Client: Our target is a Nop domain-containing protein from Archaea, possibly one domain of a longer chain. Nop domains are known for helping to assemble RNA-protein complexes. The binder is a minibinder of 84 residues.
Target sequence: MDYSCLRLRFGKDRSALPKVVGNAESLSMLASELGVSMPETGPSKSEWKSLREWGESTATFKGKLDRLENAIRELSESHLPSLSIMLGPLLAARLCVEAHGRMRLARLPAGTVQVLGAEKAFFNHLKTGAAPPKHGHIFMHPWISRSPRWVRGKIARTIAAKASIAAKVDAFEGEPWTKAMVEQIDQKIEEIKAANPKPKRRSR
Starting binder, our first reference: MTEEEKKEFLEAFSVFLDAVYEEKGDSFESDDDTIEFYGGFAFGLGKLRREGKIELSDEEIINLLLKYMPNEEKSRKFAKEMLQ

Modelled complex:
Amino acid sequence: MDYSCLRLRFGKDRSALPKVVGNAESLSMLASELGVSMPETGPSKSEWKSLREWGESTATFKGKLDRLENAIRELSESHLPSLSIMLGPLLAARLCVEAHGRMRLARLPAGTVQVLGAEKAFFNHLKTGAAPPKHGHIFMHPWISRSPRWVRGKIARTIAAKASIAAKVDAFEGEPWTKAMVEQIDQKIEEIKAANPKPKRRSR
Amino acid sequence: MTEEEKKEFLEAFSVFLDAVYEEKGDSFESDDDTIEFYGGFAFGLGKLRREGKIELSDEEIINLLLKYMPNEEKSRKFAKEMLQ
Repeated sequence: MDYSCLRLRFGKDRSALPKVVGNAESLSMLASELGVSMPETGPSKSEWKSLREWGESTATFKGKLDRLENAIRELSESHLPSLSIMLGPLLAARLCVEAHGRMRLARLPAGTVQVLGAEKAFFNHLKTGAAPPKHGHIFMHPWISRSPRWVRGKIARTIAAKASIAAKVDAFEGEPWTKAMVEQIDQKIEEIKAANPKPKRRSR
Repeated sequence: MTEEEKKEFLEAFSVFLDAVYEEKGDSFESDDDTIEFYGGFAFGLGKLRREGKIELSDEEIINLLLKYMPNEEKSRKFAKEMLQ
């Protein structure tokens, strides 16, 4: 079997490949599912068995990870409703864990929320030699990461301020935020971009 | 941690903070915003210390961060609170 063909069919998202392999009862079924010709010589019985076992085991493990992720999403939406609707449940959970609970998170200043997680990323930089991070976990959010570099600081401070308020609402069981608040934040971010359309002091 | 290991960590973290300082580009709108940002690293460094990953005193951490913070008295108080 030509494994280059599998990469082309699934592109960069190869997460479905183990399930397809694990469910194929024969090489001909696998070739049909992948839309490729049968090879002139197939794998040995031992090679086929190993490929099938890899497919089944990997797909099972992926399924367990997906279920764990969904459980985290549900817990975050219940425990951190405002922060979850603002940042998404996984990022909200990450901030909560980094602060050691929603009550502690609620008591942190906004500037400190902005840098939560940077120390862990620095430690990983020391281990791997990768470029050091310059921001905390909130930088993962598209509002910051997809913005022009010269406004990311202003946007990050705005997001951190809003996240700090959301955490207080959640910790003290205030009225949960709705999509209307997300729309207001999105509008604020667009206003920041519009007020800063290009870098200052850039010559030539 | 040996004294050499402390020195190496402090120097590496200082280089990291220098990179953070350069990328900010703009000054913060107030001293309090600056203090909350840079002093906020004390929260994370305190966590690393409690996890046994670093062995730095409060004074060593505070002196590291003060290089980037205005109003020394206020900044020391803030950083000390974040280390708790």
What does the site look like?

Consultant: It has a greasy stretch and a charged edge. On the target, Phe122, Phe123, Leu126, Val115, Leu108 and Leu116 offer hydrophobic surface, while Lys134, Arg157, Lys200 and Arg204 make a strongly basic rim. The binder's first helix lays Phe9, Ala12, Phe13 and Phe16 against target Phe122. Its second helix places Phe43 among target Ala99, Arg104, Leu108 and Leu116, and Lys47 pairs with target Glu98. Every structure here, and every verdict on whether binding improves or declines, is a computer prediction that no experiment has checked.

Client: Could I trouble you to assess whether arginine in place of Ala12, tyrosine in place of Gly44 and leucine in place of Lys47 turn this into a better or a worse binder?

Consultant: A much worse binder, by prediction. In the reference, Ala12 rests on target Phe122, Gly44 only grazes Glu119, and Lys47 forms a salt bridge with Glu98 while covering His100. The variant has no reliably modelled pose, so its new contacts are unknown. One likely factor is that leucine has no charge to offer Glu98, but the three mutations can't be separated. The reference stays.

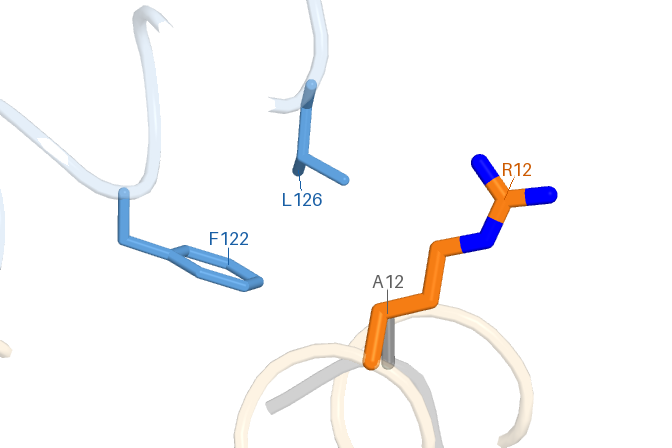
With the old side chain gray, the new one orange and the target blue, arginine in place of Ala12 is laid onto the earlier pose near target Phe122 and Leu126. These views use one predicted model apiece and draw its polar contacts as dashes; some don't hold up in repeat predictions, and the text doesn't count them.

Client: Tell me what tyrosine in place of Gly25 does to affinity for the target.

Consultant: It is predicted to raise it. Residue 25 sits in the loop after the first helix and has no steady target contact before or after the change. Elsewhere, binder Leu48 now also reaches target Phe123, and binder Lys24 no longer crowds Arg157, which has the same charge. The mutation acts alone, so it earns the credit, though these contacts don't really explain why. Tyr25 joins the reference.

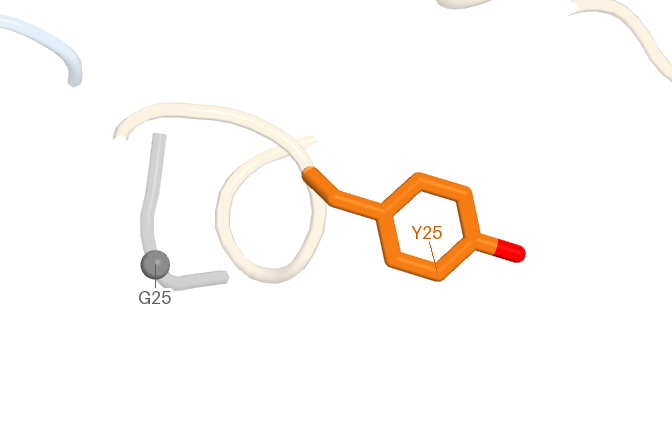
Tyrosine in place of Gly25, with the old binder laid onto the new pose and no target residue close enough to be drawn.

Client: Say we engineer glutamine in place of Glu29, glutamine in place of Lys53 and histidine in place of Ile54. Gain, loss, or no real change in binding?

Consultant: A loss, according to the prediction. Gln53 still covers target Phe123 and adds a hydrogen bond to Lys127, but His54 drops the contact Ile54 made with Phe123. Gln29 merely brushes Arg157, and binder Phe28 lets go of that same arginine. Histidine is more polar than isoleucine, which may suit Phe123 less well. The mutations arrive together, so the blame is shared, and none is kept.

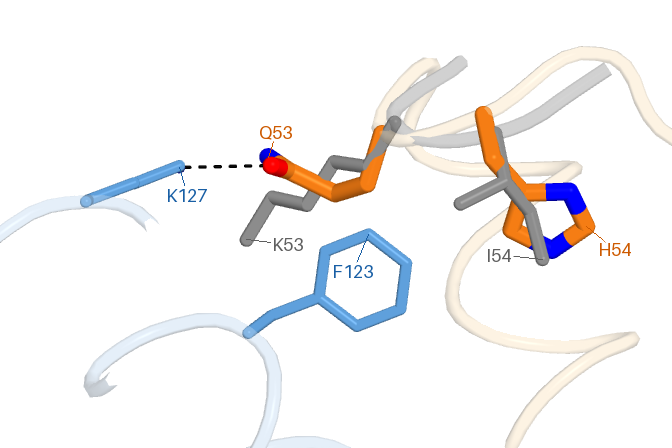
Glutamine in place of Lys53 and histidine in place of Ile54, near target Phe123 and Lys127.

Client: Is the variant with aspartate in place of Glu36, alanine in place of Gly44 and lysine in place of Leu45 predicted to bind the target more weakly than the reference, or more strongly?

Consultant: Far more weakly, by prediction. Glu36, on the second helix, covers target Pro109 while its backbone hydrogen-bonds to Thr112. Gly44 and Leu45 make only slight contact with Glu119. The variant's pose can't be trusted, so what replaces those contacts is unclear. Aspartate keeps the charge but is shorter, which may cost cover over Pro109. The reference is unchanged.

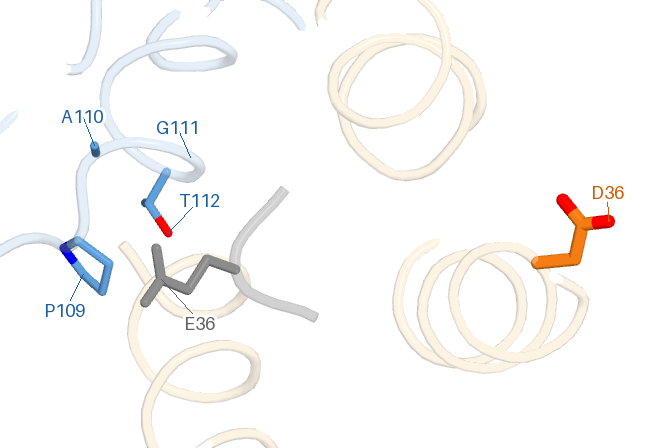
Aspartate in place of Glu36, laid onto the earlier pose beside target Pro109, Ala110, Gly111 and Thr112.

Client: Would tyrosine in place of Lys24, threonine in place of Ser27 and tryptophan in place of Tyr68 hurt how this binder sticks to the target?

Consultant: No, the prediction is that they help. Lys24 has no steady contact, whereas Tyr24 hydrogen-bonds to target His135 and lies on Gly153. Thr27 keeps the backbone hydrogen bond to Arg157 that Ser27 made, and its side chain now touches Gly153, Lys154 and Arg157. Residue 68 stays clear of the target. Nearby, binder Asp18 pairs with Arg204, Tyr21 meets Ser203, and the backbone of Glu22 bonds to Lys200. Tyrosine's ring and hydroxyl plausibly suit this mixed surface, but the gain belongs to the set. All three mutations enter the reference.

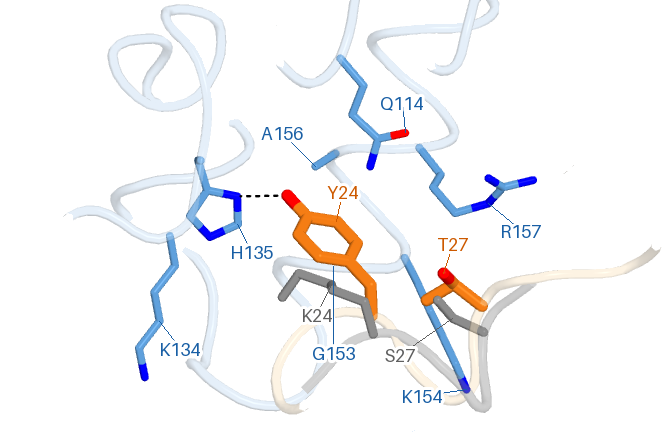
Tyrosine in place of Lys24 and threonine in place of Ser27, near target His135, Gly153, Lys154 and Arg157.

Client: Next, methionine in place of Asp26, asparagine in place of Asp33 and leucine in place of Glu36. Is that a better or a worse binder?

Consultant: A much worse one, as modelled. In the reference, Asp26 forms a salt bridge with target Lys200, Asp33 forms one with Arg157, and Glu36 holds its place over Pro109 and Thr112. No dependable pose emerges for the variant. All three replacements remove negative charge, a probable handicap beside such a basic rim. The reference holds.

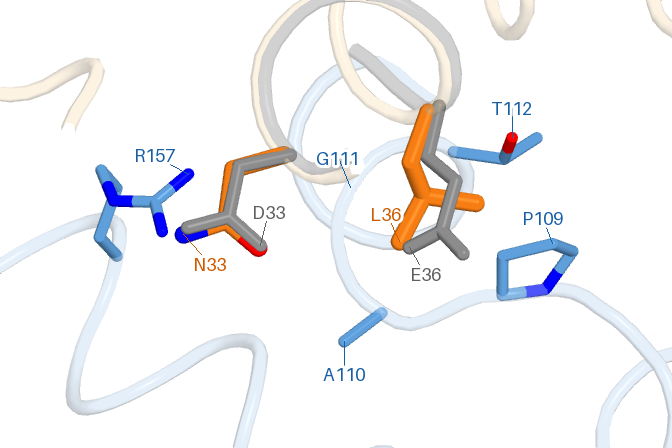
Leucine in place of Glu36 and asparagine in place of Asp33, laid onto the earlier pose near target Pro109, Thr112 and Arg157.

Client: And what do methionine in place of Tyr21, phenylalanine in place of Tyr24 and lysine in place of Tyr25 do to affinity?

Consultant: They are predicted to lower it. Phe24 still lies against target His135 and Gly153 but loses the hydrogen bond to His135. Met21 gives up Ser203. By now Tyr25 does touch the target, at Lys200, Ser203 and the backbone of Arg201, and Lys25 loses all of that. A positive side chain probably fits badly beside Lys200 and Arg201. New contacts from binder Glu23 to His135 and Phe41 to Ala118 don't make up the difference. The reference keeps its three tyrosines.

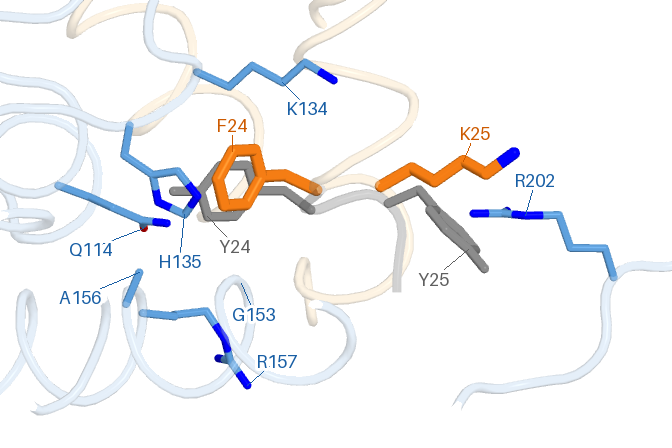
Phenylalanine in place of Tyr24 and lysine in place of Tyr25, near target His135, Gly153 and Arg202.

Client: Suppose we put tyrosine in place of Phe13, leucine in place of Phe16 and leucine in place of Tyr21. Gain, loss, or no real change?

Consultant: A large loss, by prediction. Tyr13 and Leu16 both still touch target Phe122, but Leu16 no longer reaches Pro133, and Leu21 slips from Ser203 to a faint touch on Arg204. Binder Asp18 and Glu22 also lose bonds along the basic rim. Tyrosine's hydroxyl may be unwelcome against greasy Phe122, though the trio can't be untangled. Nothing carries over.

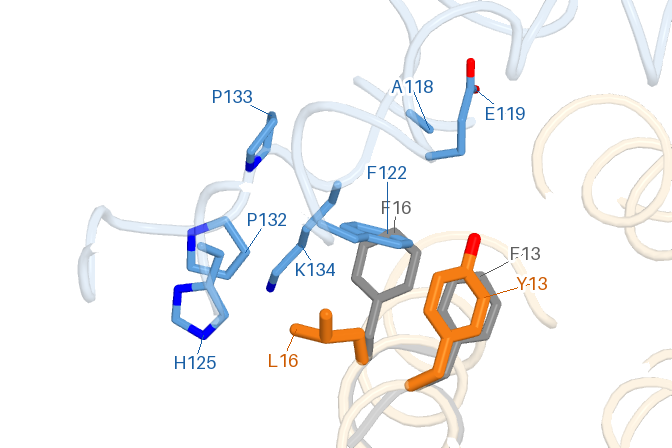
Leucine in place of Phe16 and tyrosine in place of Phe13, near target Phe122, Pro133 and Ala118.

Client: Is a variant with histidine in place of Tyr24, methionine in place of Glu36 and tryptophan in place of Phe37 expected to be a weaker binder than the reference, or a stronger one?

Consultant: A much weaker one, by prediction. His24 trades target His135 and Gly153 for a hydrogen bond to Gln114. Met36 still covers Pro109 but keeps only part of the backbone bonding to Thr112. Trp37 looks good on its own, holding Gln114 and Val115 and adding Gly111 plus a hydrogen bond to Gln114. The contacts alone don't account for so large a drop. The reference remains.

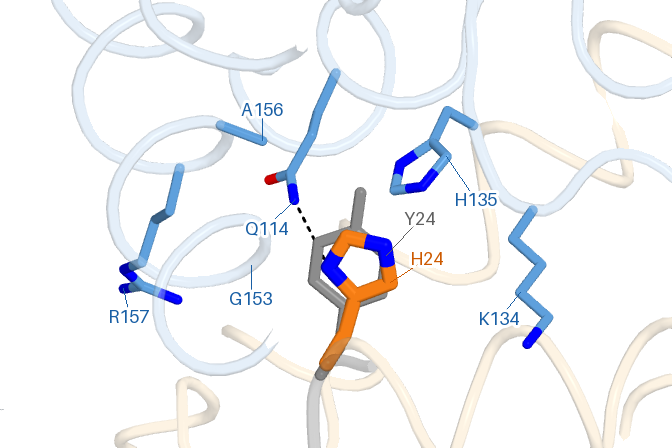
Histidine in place of Tyr24, near target Gln114, His135 and Gly153.

Client: Would serine in place of Tyr24, glycine in place of Asp33 and proline in place of Gly40 hurt binding?

Consultant: Yes, and badly, by prediction. Tyr24 holds target His135 and Gly153, Asp33 pairs with Arg157, and Gly40 just skims Thr112 and Val115. The variant yields no pose worth reading. Proline tends to disrupt a helix, and residue 40 lies in the second one, so that is a reasonable suspect but not a proven culprit. We stay with the reference.

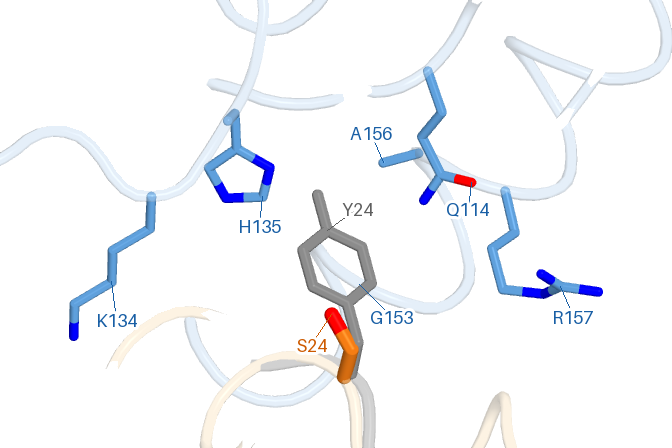
Serine in place of Tyr24, laid onto the earlier pose near target His135, Gly153 and Arg157.

Client: Do asparagine in place of Tyr21, serine in place of Thr27 and valine in place of Thr34 make a better or a worse binder?

Consultant: Neither; predicted binding stays comparable. Asn21 loses target Ser203. Ser27 keeps Gly153, Lys154 and its backbone bond to Arg157, but no longer packs against Arg157. Residue 34 has no steady contact either way. Binder Glu29 picks up Arg157 and Phe41 picks up Ala118, while Asp18 loses Arg204 and Phe16 loses Pro133. Gains and losses may simply offset. With no improvement, the reference is kept.

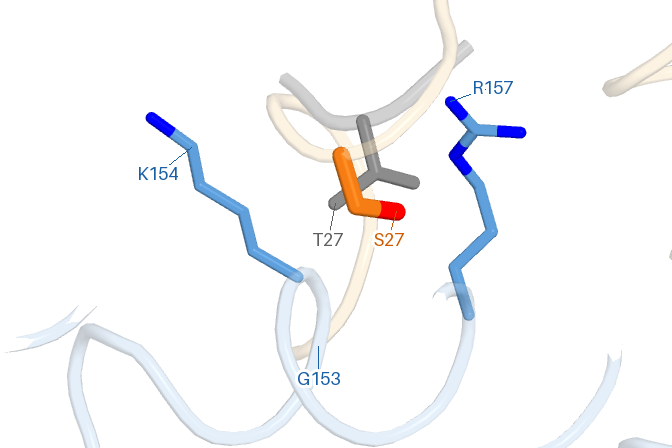
Serine in place of Thr27, near target Gly153, Lys154 and Arg157.

Client: What do lysine in place of Ala12, aspartate in place of Glu22 and lysine in place of Glu23 do to affinity?

Consultant: They lower it sharply, by prediction. Lys12 shifts from target Phe122 to Leu126. Asp22 swaps hydrogen bonds with Lys200 and Ser203 for a salt bridge with Arg202. Glu23 pairs with Arg149 and covers Lys134, whereas Lys23 leans on Phe139 instead. Reversing the charge at 23 beside basic residues is a likely cost, shared with the other two. The reference stands.

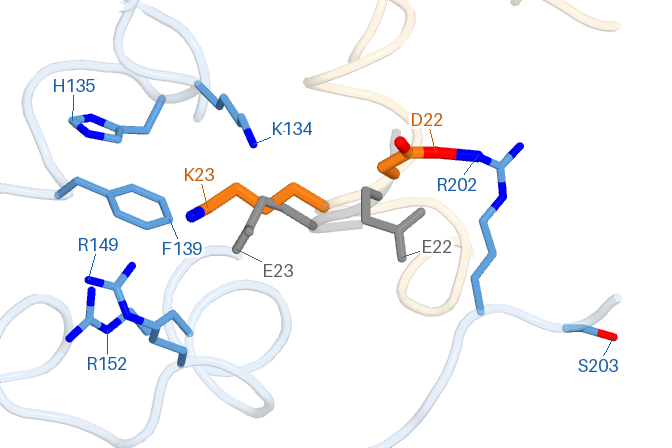
Lysine in place of Glu23 and aspartate in place of Glu22, near target Lys134, Arg149, Arg202 and Ser203.

Client: Take leucine in place of Glu22, threonine in place of Tyr24 and threonine in place of Asp26. Gain, loss, or no real change?

Consultant: A heavy loss is expected. Leu22 and Thr26 have no steady contact, and Thr24 hardly meets target His135. Gone are Glu22's bonds to Lys200 and Ser203 and Asp26's salt bridge with Lys200. Small gains by binder Glu36, Phe43 and Met82 around Gly111, Thr112 and Pro109 don't compensate. An uncharged residue at 26 can't pair with Lys200, which probably contributes. None of this is adopted.

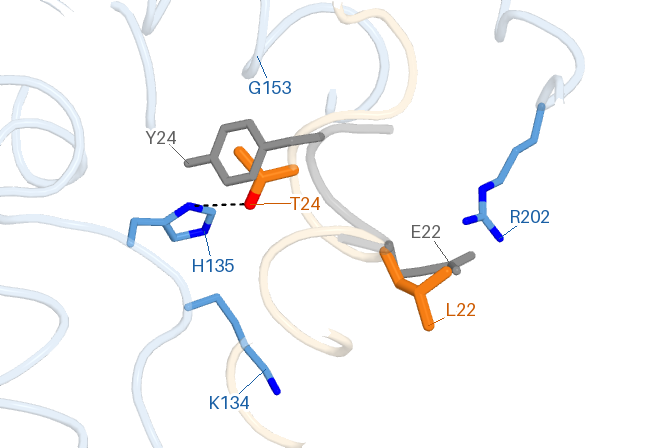
Threonine in place of Tyr24 and leucine in place of Glu22, with the old binder laid onto the new pose near target Lys134, His135, Gly153 and Arg202.

Client: With tryptophan in place of Phe16, tryptophan in place of Tyr24 and leucine in place of Phe43, is the predicted binding weaker or stronger?

Consultant: Much weaker, by prediction. Trp16 keeps target Phe122 and adds Ala118, Pro132 and a bond to the backbone of Pro133. Trp24 covers Arg152, Gly153 and Ala156 but leaves His135. Leu43 retains only Leu108, losing Ala99 and Leu116. Leucine is smaller than phenylalanine and probably fills that spot less well. Extra contact from the tryptophans doesn't rescue the variant, and the reference is untouched.

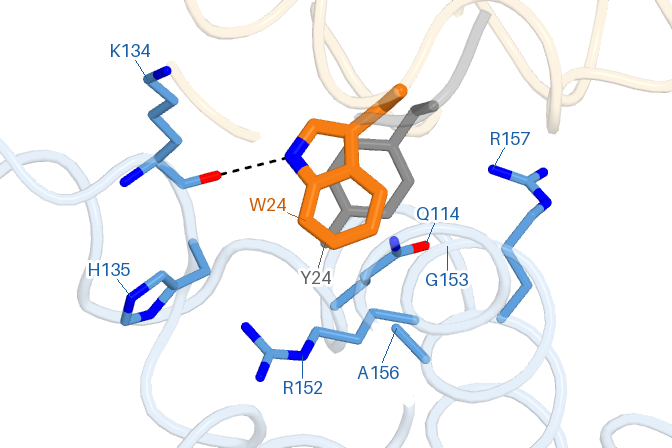
Tryptophan in place of Tyr24, near target Lys134, Arg152, Gly153 and Ala156.

Client: Would aspartate in place of Glu22, glutamate in place of Thr27 and tyrosine in place of Phe43 hurt how it sticks?

Consultant: Yes, it's predicted to hurt a great deal. That is surprising from the contacts: Glu27 gains salt bridges with target Lys154 and Lys200, and Tyr43 keeps its neighbors while bonding to the backbone of Ala99. Against that, Asp22 exchanges its bonds to Lys200 and Ser203 for a salt bridge with Arg204, and binder Phe16 and Tyr21 lose Pro133 and Ser203. The balance doesn't explain the size of the drop. The reference is retained.

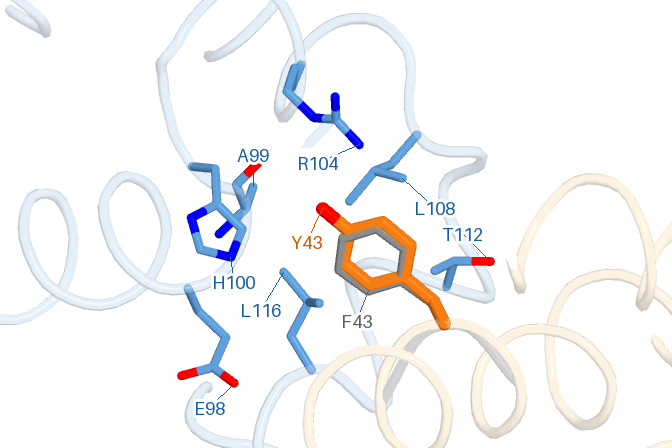
Tyrosine in place of Phe43, near target Ala99, Arg104, Leu108 and Leu116.

Client: How about isoleucine in place of Leu10, aspartate in place of Glu29 and valine in place of Thr34: better or worse?

Consultant: A better binder, by prediction. Yet residues 10 and 34 have no steady target contact before or after, and Asp29 only grazes target Arg157, which Glu29 did not steadily touch. The contacts therefore leave the gain unexplained, and no single mutation can claim it. All three move into the reference.

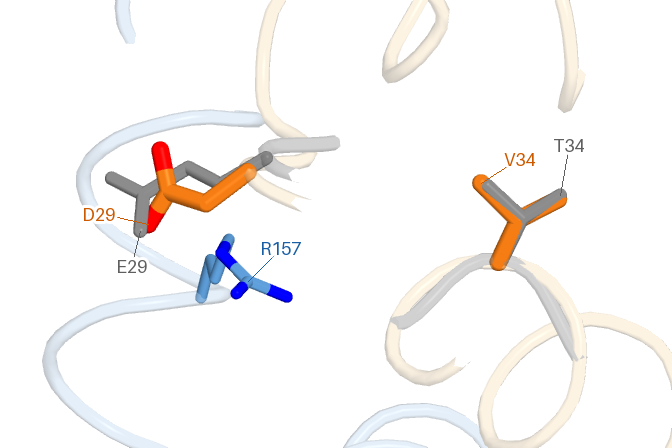
Aspartate in place of Glu29 and valine in place of Thr34, near target Arg157.

Client: And isoleucine in place of Ala12, glycine in place of Ile54 and histidine in place of Met82: what happens to affinity?

Consultant: It falls steeply, by prediction. Ile12 still sits on target Phe122, and His82 even gains Pro109 and a hydrogen bond to Thr112. But Gly54 loses its light touch on Phe123, binder Lys53 leaves Phe123 too, and Tyr21 and Tyr24 lose Ser203 and His135. Glycine has no side chain to offer Phe123, which may be part of it. The reference stays as it is.

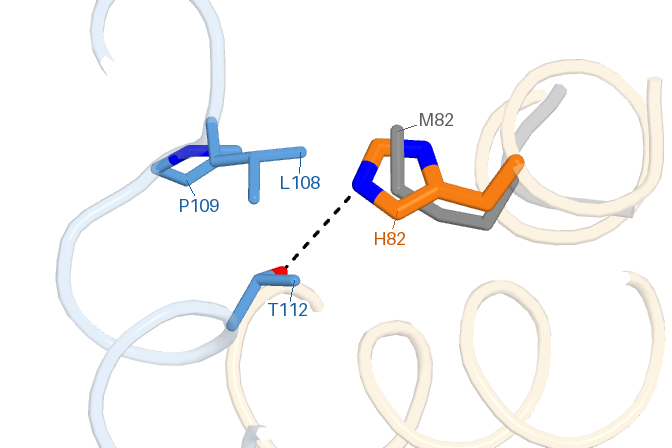
Histidine in place of Met82, near target Leu108, Pro109 and Thr112.

Client: So which design comes out on top?

Consultant: The current reference, predicted to bind far more strongly than the start. It carries Ile10, Tyr24, Tyr25, Thr27, Asp29, Val34 and Trp68.
Final binder: MTEEEKKEFIEAFSVFLDAVYEEYYDTFDSDDDVIEFYGGFAFGLGKLRREGKIELSDEEIINLLLKWMPNEEKSRKFAKEMLQ

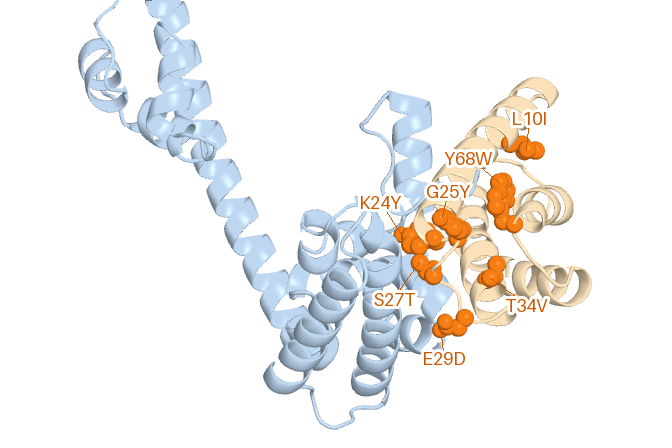
The whole final complex, with the target pale blue, the binder pale orange and the side chains that differ from the start as orange spheres.

Client: What does this target want from a binder?

Consultant: The predictions favor three things. First, a greasy face: Phe9, Ala12, Phe13 and Phe16 against target Phe122, and Phe43 among Ala99, Leu108 and Leu116. Every variant altering 12, 13, 16 or 43 is predicted to do much worse, always in company, so keeping a small residue at 12 and phenylalanine at the others is the cautious choice.

Second, negative charge facing the basic rim: Asp26 toward Lys154 and Lys200, and Asp33 toward Arg157. Glu22 and Glu23 also belong here, though partly through backbone bonds. Variants that neutralize or reverse these charges fare poorly in the predictions. More acid isn't automatically better, as the variant with Glu27 shows. Lys47 is the counterpart, a positive residue for target Glu98.

Third, tyrosines at the end of the first helix and the loop beyond. Tyr25 is the one clearly isolated gain. Tyr24 lies on His135 and Gly153 in the final model without the earlier hydrogen bond, and every replacement tried there sits in a losing variant. Position 21 looks more forgiving, since asparagine appears in a variant that holds level. Thr27 suits its spot, with serine possibly close behind.

Keep Glu36 over Pro109 and Thr112, and avoid proline within the second helix. Above all, don't judge a mutation by its new contacts alone: several variants gain attractive ones and are still predicted to be much worse binders.